Mutating a Minibinder Against a Ferrovibrio Thioesterase

The target was a thioesterase from Ferrovibrio, and the binder was a 65-residue miniprotein.

Target sequence: MTEKYIETLRMMTQAWQCDHLGHVNVSFYMGWLGDAAFAMGAMHGWPREQMLAEQAGVAAVKAEVDYQAELRGGDMVRMESTVESIAERKIVFRHRLIRVGDEKLAMTARLTGVCIDLVKRRSRPFPQNFVARIVETFGIKPVAPKEAAA

Starting binder sequence: GEIRTSTIKIVFETDNGEYVLTIKIERTDDHLRVVKSLDDELIEKIVDGKFDDFLDFLEKFFFLF

Predicted starting complex, target first:
């Protein structure tokens, strides 16, 4: 059984990202998770320009991160990402950060995001084409909202 | 190795009540697990659009994009 992951980021770590022991500060890993989520939008019909035009964003309401190996400056890393579930206004991403040289798993993450109307300051639905593209790429079914008034 | 666990709760008081962000950190010799989460009831209110001061509250959290 295989879960489909796609590459969302590939980069070299830098010496300026490291502490005095030569280890990449884990605060940078959170930025890379944000970049990966942005890439998922861009790859699935919801690029940055469209998000800005819609005045929309995705806010993390839960993040579960496992840091499993340290990175040093000059390490080549890649991020692989998938979608665990997608609903009208909520998405759950899964990510893994891999050191390219030895394929060591440096970090895994599960992030729960909510689509936000930045003007109205409340949740909104994801664009339907984004949902459709995510469903197609990862072979998952959207989670239907359950409401008493239906 | 031993598992060391730390929990940090950040409480925000607003006109609509109290919100809690929980950060749990679990550390062993070769593994660090960090969980940052709003409670499940609050997450459901946010998803349902029943939370008018949401962005003011979430400026203290991270955005995905």
């Amino acid at each position: 059984m295989t879960e489909k992951y796609i590459e969302t980021l590939r980069m070299m770590t830098q010496a300026w990202q490291c502490d005095h022991l030569g280890h990449v500060n884990v605060s940078f890993y959170m930025g890379w998770l944000g970049d990966a989520a942005f890439a998922m939008g861009a790859m699935h019909g919801w690029p940055r320009e469209q998000m800005l035009a819609e005045q929309a964003g995705v806010a993390a309401v839960k993040a579960e991160v496992d840091y499993q190996a340290e990175l040093r400056g000059g390490d080549m890393v890649r991020m692989e990402s998938t979608v665990e579930s997608i609903a009208e206004r909520k998405i759950v991403f899964r990510h893994r950060l891999i050191r390219v040289g030895d394929e060591k798993l440096a970090m895994t993450a599960r992030l729960t995001g909510v689509c936000i109307d930045l003007v109205k300051r409340r949740s909104r639905p994801f664009p339907q084409n984004f949902v459709a593209r995510i469903v197609e790429t990862f072979g998952i079914k959207p989670v239907a909202p359950k409401e008493a008034a239906a | 190795g031993e598992i060391r666990t730390s929990t940090i709760k950040i409480v925000f008081e607003t006109d609509n009540g109290e919100y809690v962000l929980t950060i749990k950190i679990e550390r062993t010799d070769d593994h660090l697990r960090v969980v940052k989460s709003l409670d499940d009831e609050l997450i459901e209110k946010i998803v349902d659009g029943k939370f008018d001061d949401f962005l003011d509250f979430l400026e203290k959290f991270f955005f995905l994009f």

The site centered on the target strand from V58 to Y67, with a helical patch around M30 and the stretch from I116 to S123. The binder met it with its third strand, two helices and its tail. All structures and binding changes came from a computational model, and none was measured. Each step mutated the parent, the best binder up to that point.

1. Once R to T at position 33, S to Q at 37 and F to E at 62 were introduced, predicted binding weakened. R33 had formed salt bridges with target E64 and D66, whereas threonine only hydrogen-bonded to D66. E62 also gave up the phenylalanine's contact with target A60 and K62. Either loss could have mattered.

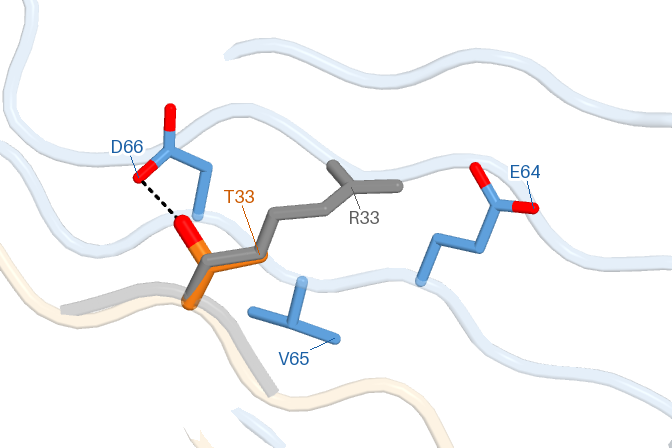
R to T at binder position 33 near target E64 and D66, with the old side chain gray, the new one orange and target residues blue. The close-ups each come from a single predicted structure, whose polar contacts are dashed; the description keeps to bonds found in a majority of the models.

2. The interface after L to A at position 21, F to A at 54 and F to I at 57 was predicted to be more stable, and this variant became the parent. Positions 21 and 57 made no lasting target contact. In the second helix, F54 had rested on target I116, while A54 formed a backbone hydrogen bond with target R121, which binder D53 now also engaged. Removing bulk may have let the backbones approach.

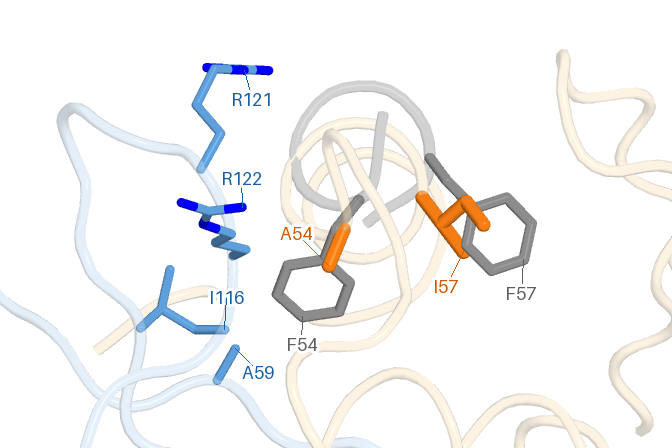
F to A at position 54 and F to I at 57, with target I116 and R121.

3. The variant with L to P at position 38 and E to N at 59 performed far worse than the parent in the prediction. It could not be placed reliably. L38 had paired backbones with target V61, which proline, lacking an amide hydrogen, is poorly suited to do. Asparagine also removed the charge that E59 had offered target R121.

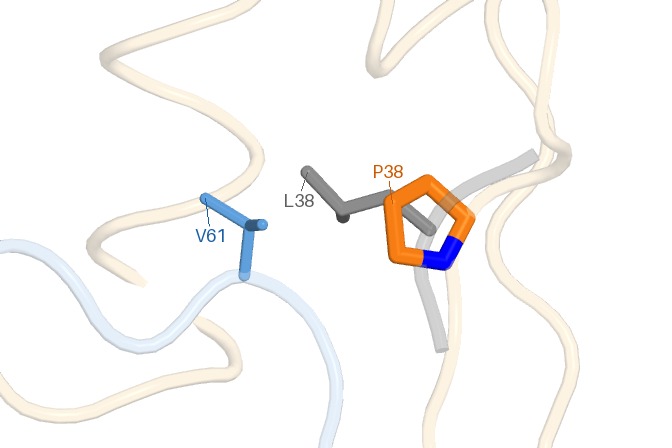
L to P at position 38, with target V61.

4. With D to Q at position 53 and L to V at 64, predicted binding was neither tighter nor weaker, so the parent stayed. V64 still lay against target A59. Q53 lost the salt bridge to target R121, but binder D56 gained one, perhaps compensating.

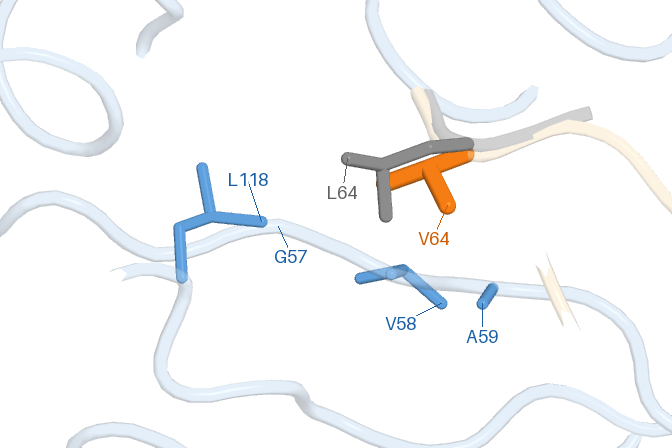
L to V at position 64, with target A59 and L118.

5. After H to Y at position 31, L to I at 38 and L to R at 58, the modelled interface was less stable. I38 preserved the contacts with target V61, but Y31 lost the hydrogen bond to target D66. R58 left target I116 and brought a charge beside nonpolar A59 and V61, probably a poor match despite a new bond to A60's backbone. Binder D53 and A54 also released target R121.

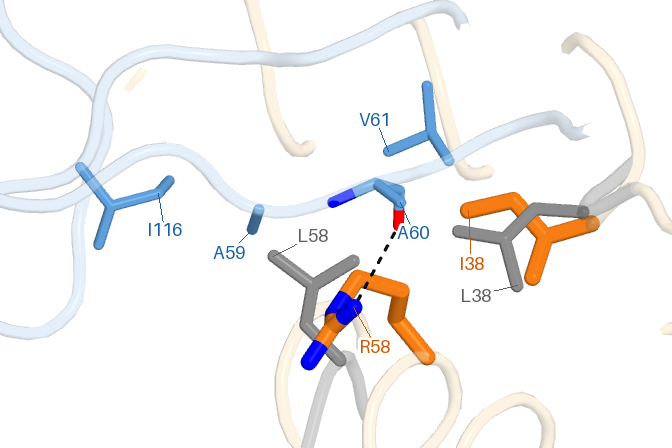
L to R at position 58 and L to I at 38, with target A59, V61 and I116.

6. The variant with D to E at position 56 and F to M at 62 was predicted to outperform the parent, and replaced it. Position 56 only grazed target R121 before and after. F62 had covered target A60 to K62, whereas M62 just brushed A60. Binder F61 moved onto target A60 and V61, and binder F65 traded target A37 and F38 for M30. This rearrangement did not clearly explain the gain.

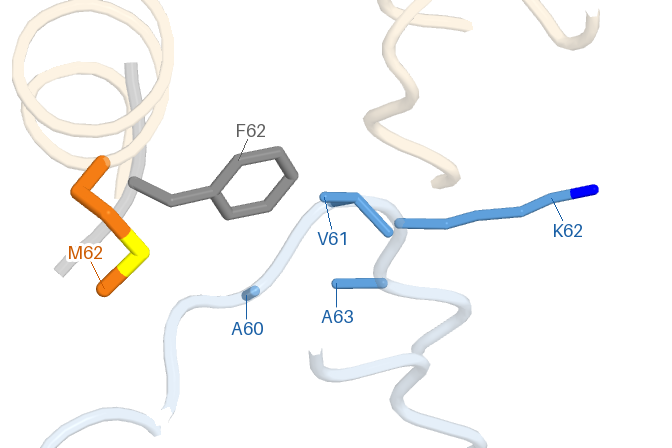
F to M at position 62, with target A60, V61 and K62.

7. Once L to Y at position 32, V to L at 34 and V to P at 35 were introduced, the binder was predicted to be far weaker. No dependable binding arrangement emerged. These strand residues had paired with target Y67 and V65 and touched E64. Proline may have broken the strand, or the larger side chains may have crowded Y67.

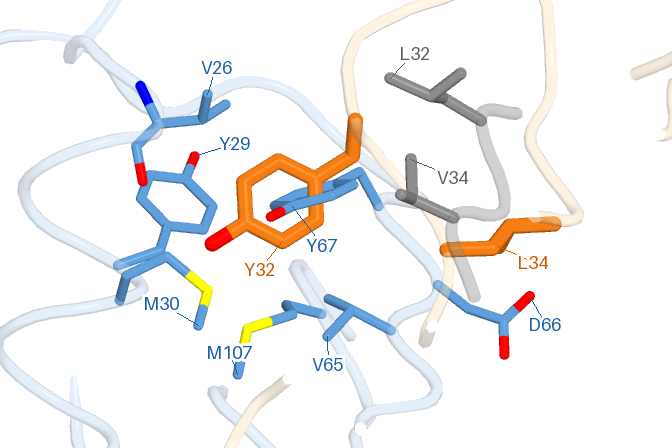
L to Y at position 32 and V to L at 34, overlaid on the parent's pose near target V65 and Y67.

8. The interface after V to F at position 35, L to Y at 58 and F to L at 65 was computed to be much less stable. F35 added contact with target K62, but binder R33 lost target D66. Y58 left target I116, and L65 only skimmed target M30, where phenylalanine had also reached A60 and A63. Poorer nonpolar fit was a likely contributor.

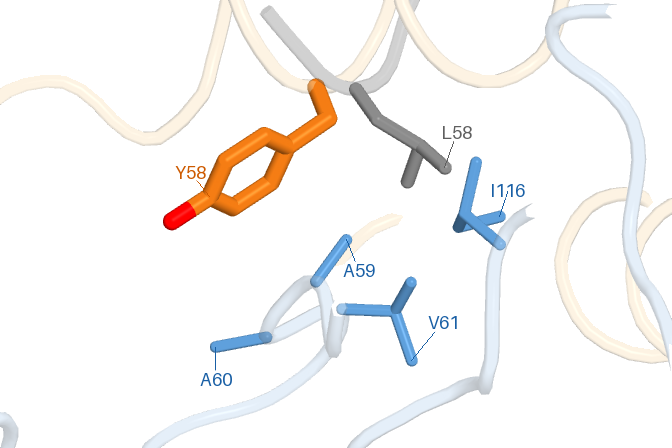
L to Y at position 58, with target A59, A60 and I116.

9. The variant with L to Y at position 32, I to D at 43 and M to I at 62 fared far worse in the model. Its placement was uncertain. Aspartate put a charge where the first helix had met nonpolar target V61. Y32 recurred from step 7, making it suspect, though it was never tested alone.

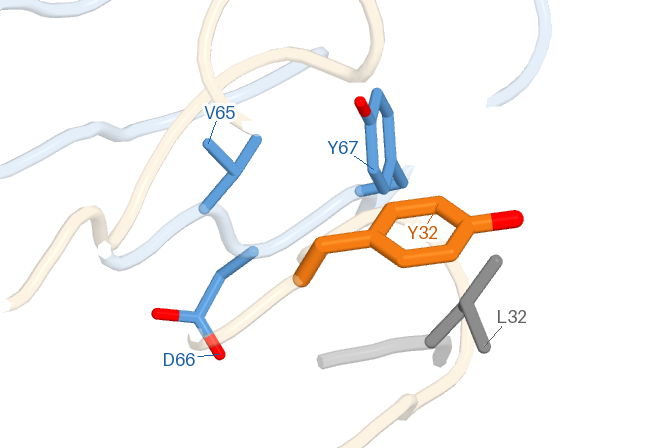
L to Y at position 32, overlaid on the parent's pose near target Y67.

10. With D to A at position 48, D to S at 53 and A to P at 54, the binder became a weaker predicted binder. Salt bridges from positions 48 and 53 to target K146 and R121 disappeared, as did the backbone bonds from 54 and 55 to R121. Step 4 had tolerated losing D53, which suggested that the backbone bonds mattered more.

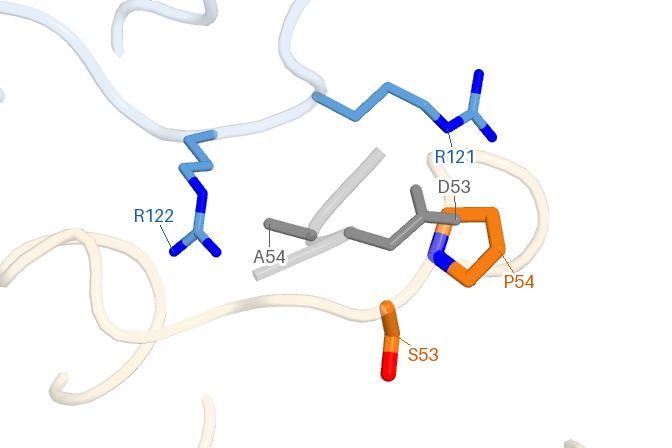
D to S at position 53 and A to P at 54, with target R121 and R122.

11. After V to A at position 35, S to H at 37 and D to Q at 53, the predicted interface was far less stable. H37 still met target K62, but the smaller A35 hardly reached target E64. Q53 lost target R121 and, unlike in step 4, so did the backbones of binder A54 and L55. Both regions probably contributed.

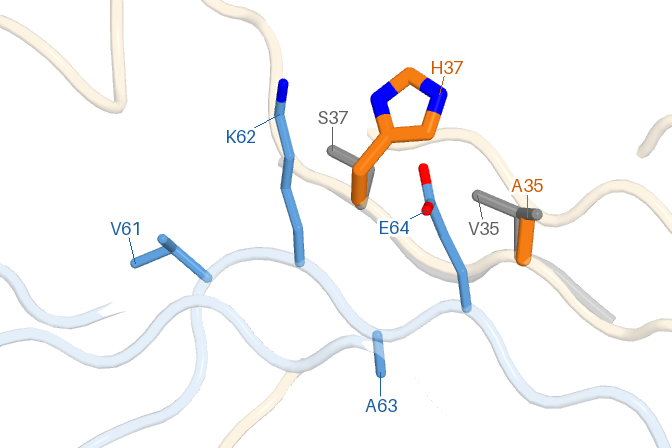
V to A at position 35 and S to H at 37, with target K62 and E64.

12. The variant with D to P at position 29 and L to I at 58 was predicted to perform on par with the parent, and was not kept. Loop position 29 stayed off the target, while I58 retained the leucine's nonpolar contacts with target A59 and I116. Binder M62 and F63 gained contacts as F61 and F65 lost some.

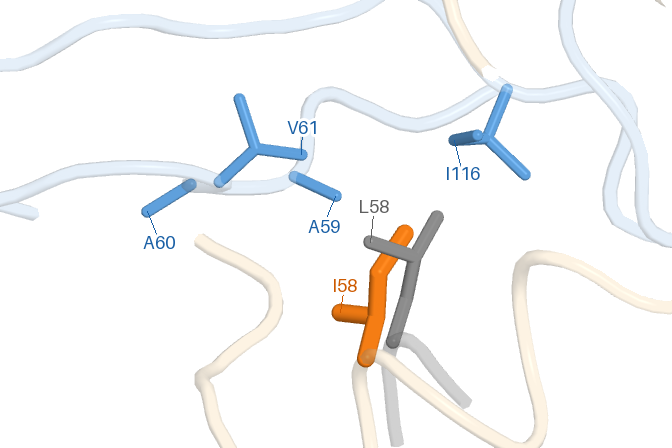
L to I at position 58, with target A59 and I116.

13. Once L to A at position 32, G to N at 49 and L to F at 55 were introduced, computed binding weakened. A32 still met target Y67, and N49 added hydrogen bonding to target S123. However, F55 shifted from target L118 to I116, and the backbone bonds from positions 54 and 55 to target R121 vanished. The larger ring may have displaced the helix.

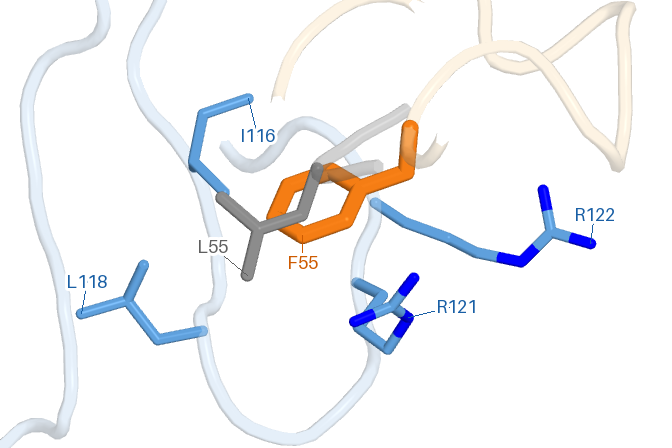
L to F at position 55, with target I116, L118 and R121.

14. The interface after H to N at position 31, V to I at 35 and A to W at 54 was modelled as much less stable. N31 and I35 preserved their contacts with target D66 and E64. W54 lost target R121, as did the backbone of binder L55. Together with step 2, this suggested that bulk did not suit position 54.

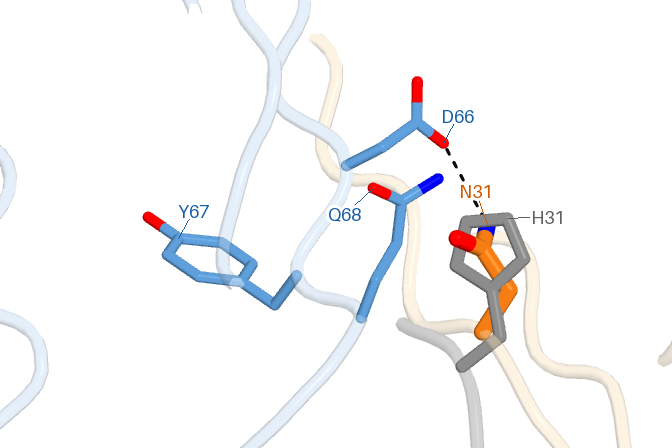
H to N at position 31, with target D66.

15. The variant with E to R at position 13 and T to K at 28 matched the parent in the prediction, and was set aside. Both positions, on the first two strands, lay away from the target, so the added positive charge presumably found no partner.

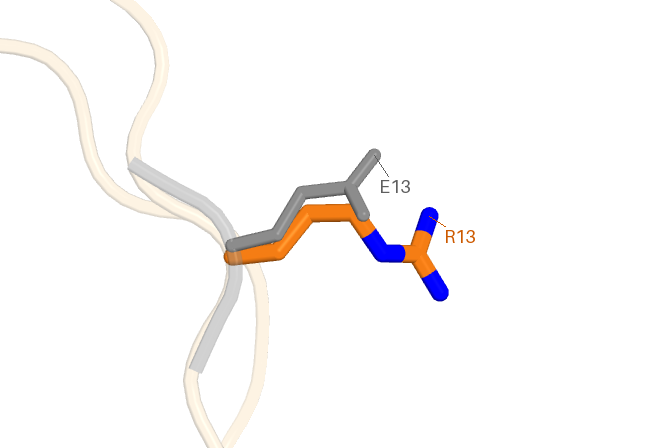
E to R at position 13, with no target residue close enough to be drawn.

16. With K to Q at position 36, I to L at 43 and L to P at 55, predicted binding became far weaker. Q36 and L43 kept their contacts with target A63 and V61. P55 lost target L118 and the backbone bond to R121, and binder D53 and A54 let go of R121 too. Proline's missing amide hydrogen was a plausible cause.

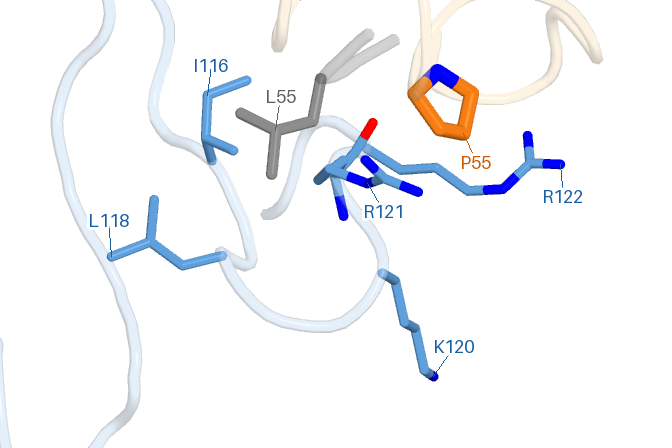
L to P at position 55, with target L118 and R121.

17. After R to Y at position 33, S to I at 37 and F to L at 61, the computed interface was far less stable. I37 still touched target K62, but L61 largely withdrew from target A60 and V61. Y33 lay along target E64 to D66 and hydrogen-bonded to E64, without the salt bridges. As in step 1, this acidic pair seemed to prefer a positive partner.

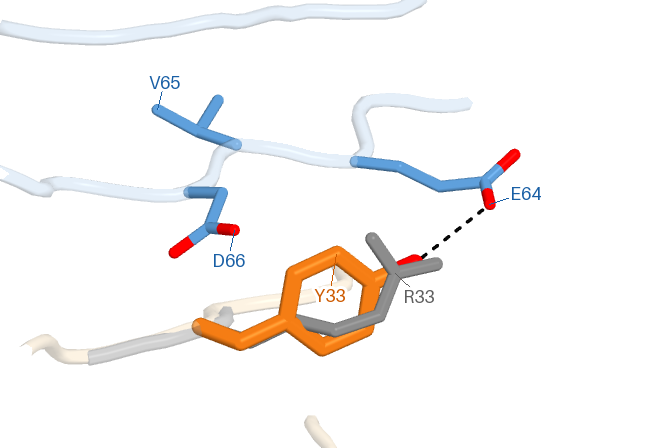
R to Y at position 33, with target E64 and D66.

18. The variant with S to T at position 6, N to D at 16 and L to I at 58 performed better than the parent in the prediction, and was kept. Positions 6 and 16 stayed clear of the target. I58 added target V61 to its contacts with A59 and I116. Step 12 had included I58 and similar tail shifts without a gain, so isoleucine alone could not be credited.

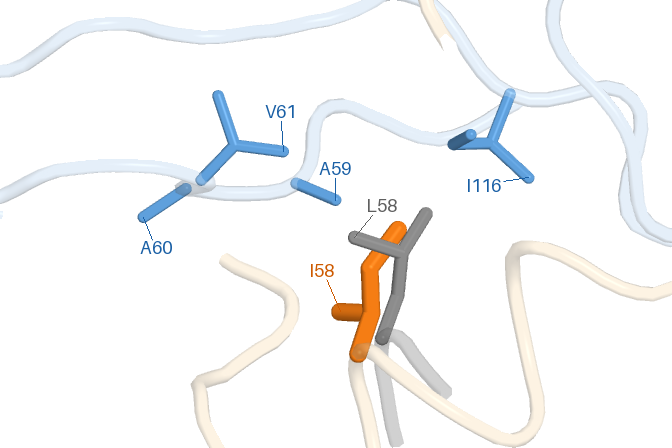
L to I at position 58, with target A59, V61 and I116.

The best design combined the mutations of steps 2, 6 and 18. It was predicted to bind far better than the starting binder, with a confidently modelled interface.

Final binder sequence: GEIRTTTIKIVFETDDGEYVATIKIERTDDHLRVVKSLDDELIEKIVDGKFDDALEIIEKFMFLF

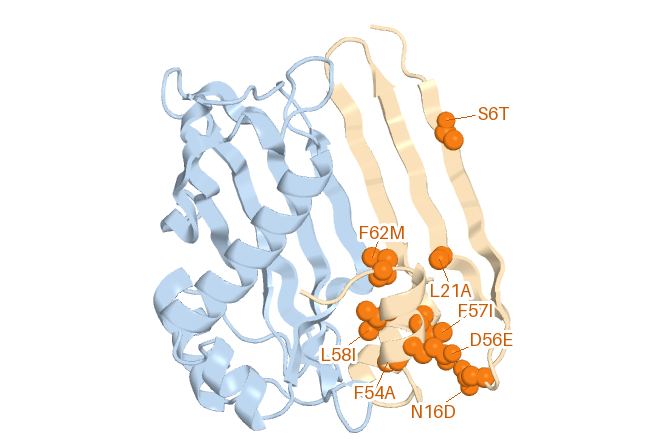
The final complex, with the target pale blue, the binder pale orange and side chains that differ from the start as orange spheres.

Because mutations always came in groups, preferences at single positions remained inferences. The predictions favored an unbroken binder strand, with positions 32, 34, 36 and 38 paired to target Y67, V65, A63 and V61, and arginine at 33 facing target E64 and D66. They also favored backbone bonds from binder 54 and 55 to target R121, with a small residue at 54, leucine at 55 and acidic side chains nearby.

The nonpolar surface around target A59, V61 and I116 was best served by aliphatic residues at binder 43 and 58. In the tail, M62 and the phenylalanines at 63 and 65 covered the target strand and the neighboring helix. The predictions argued against proline in the pairing strand or at 54 and 55, aromatic bulk at 32, 54, 55 or 58, charge at 43 or 58, and removal of the positive charge at 33.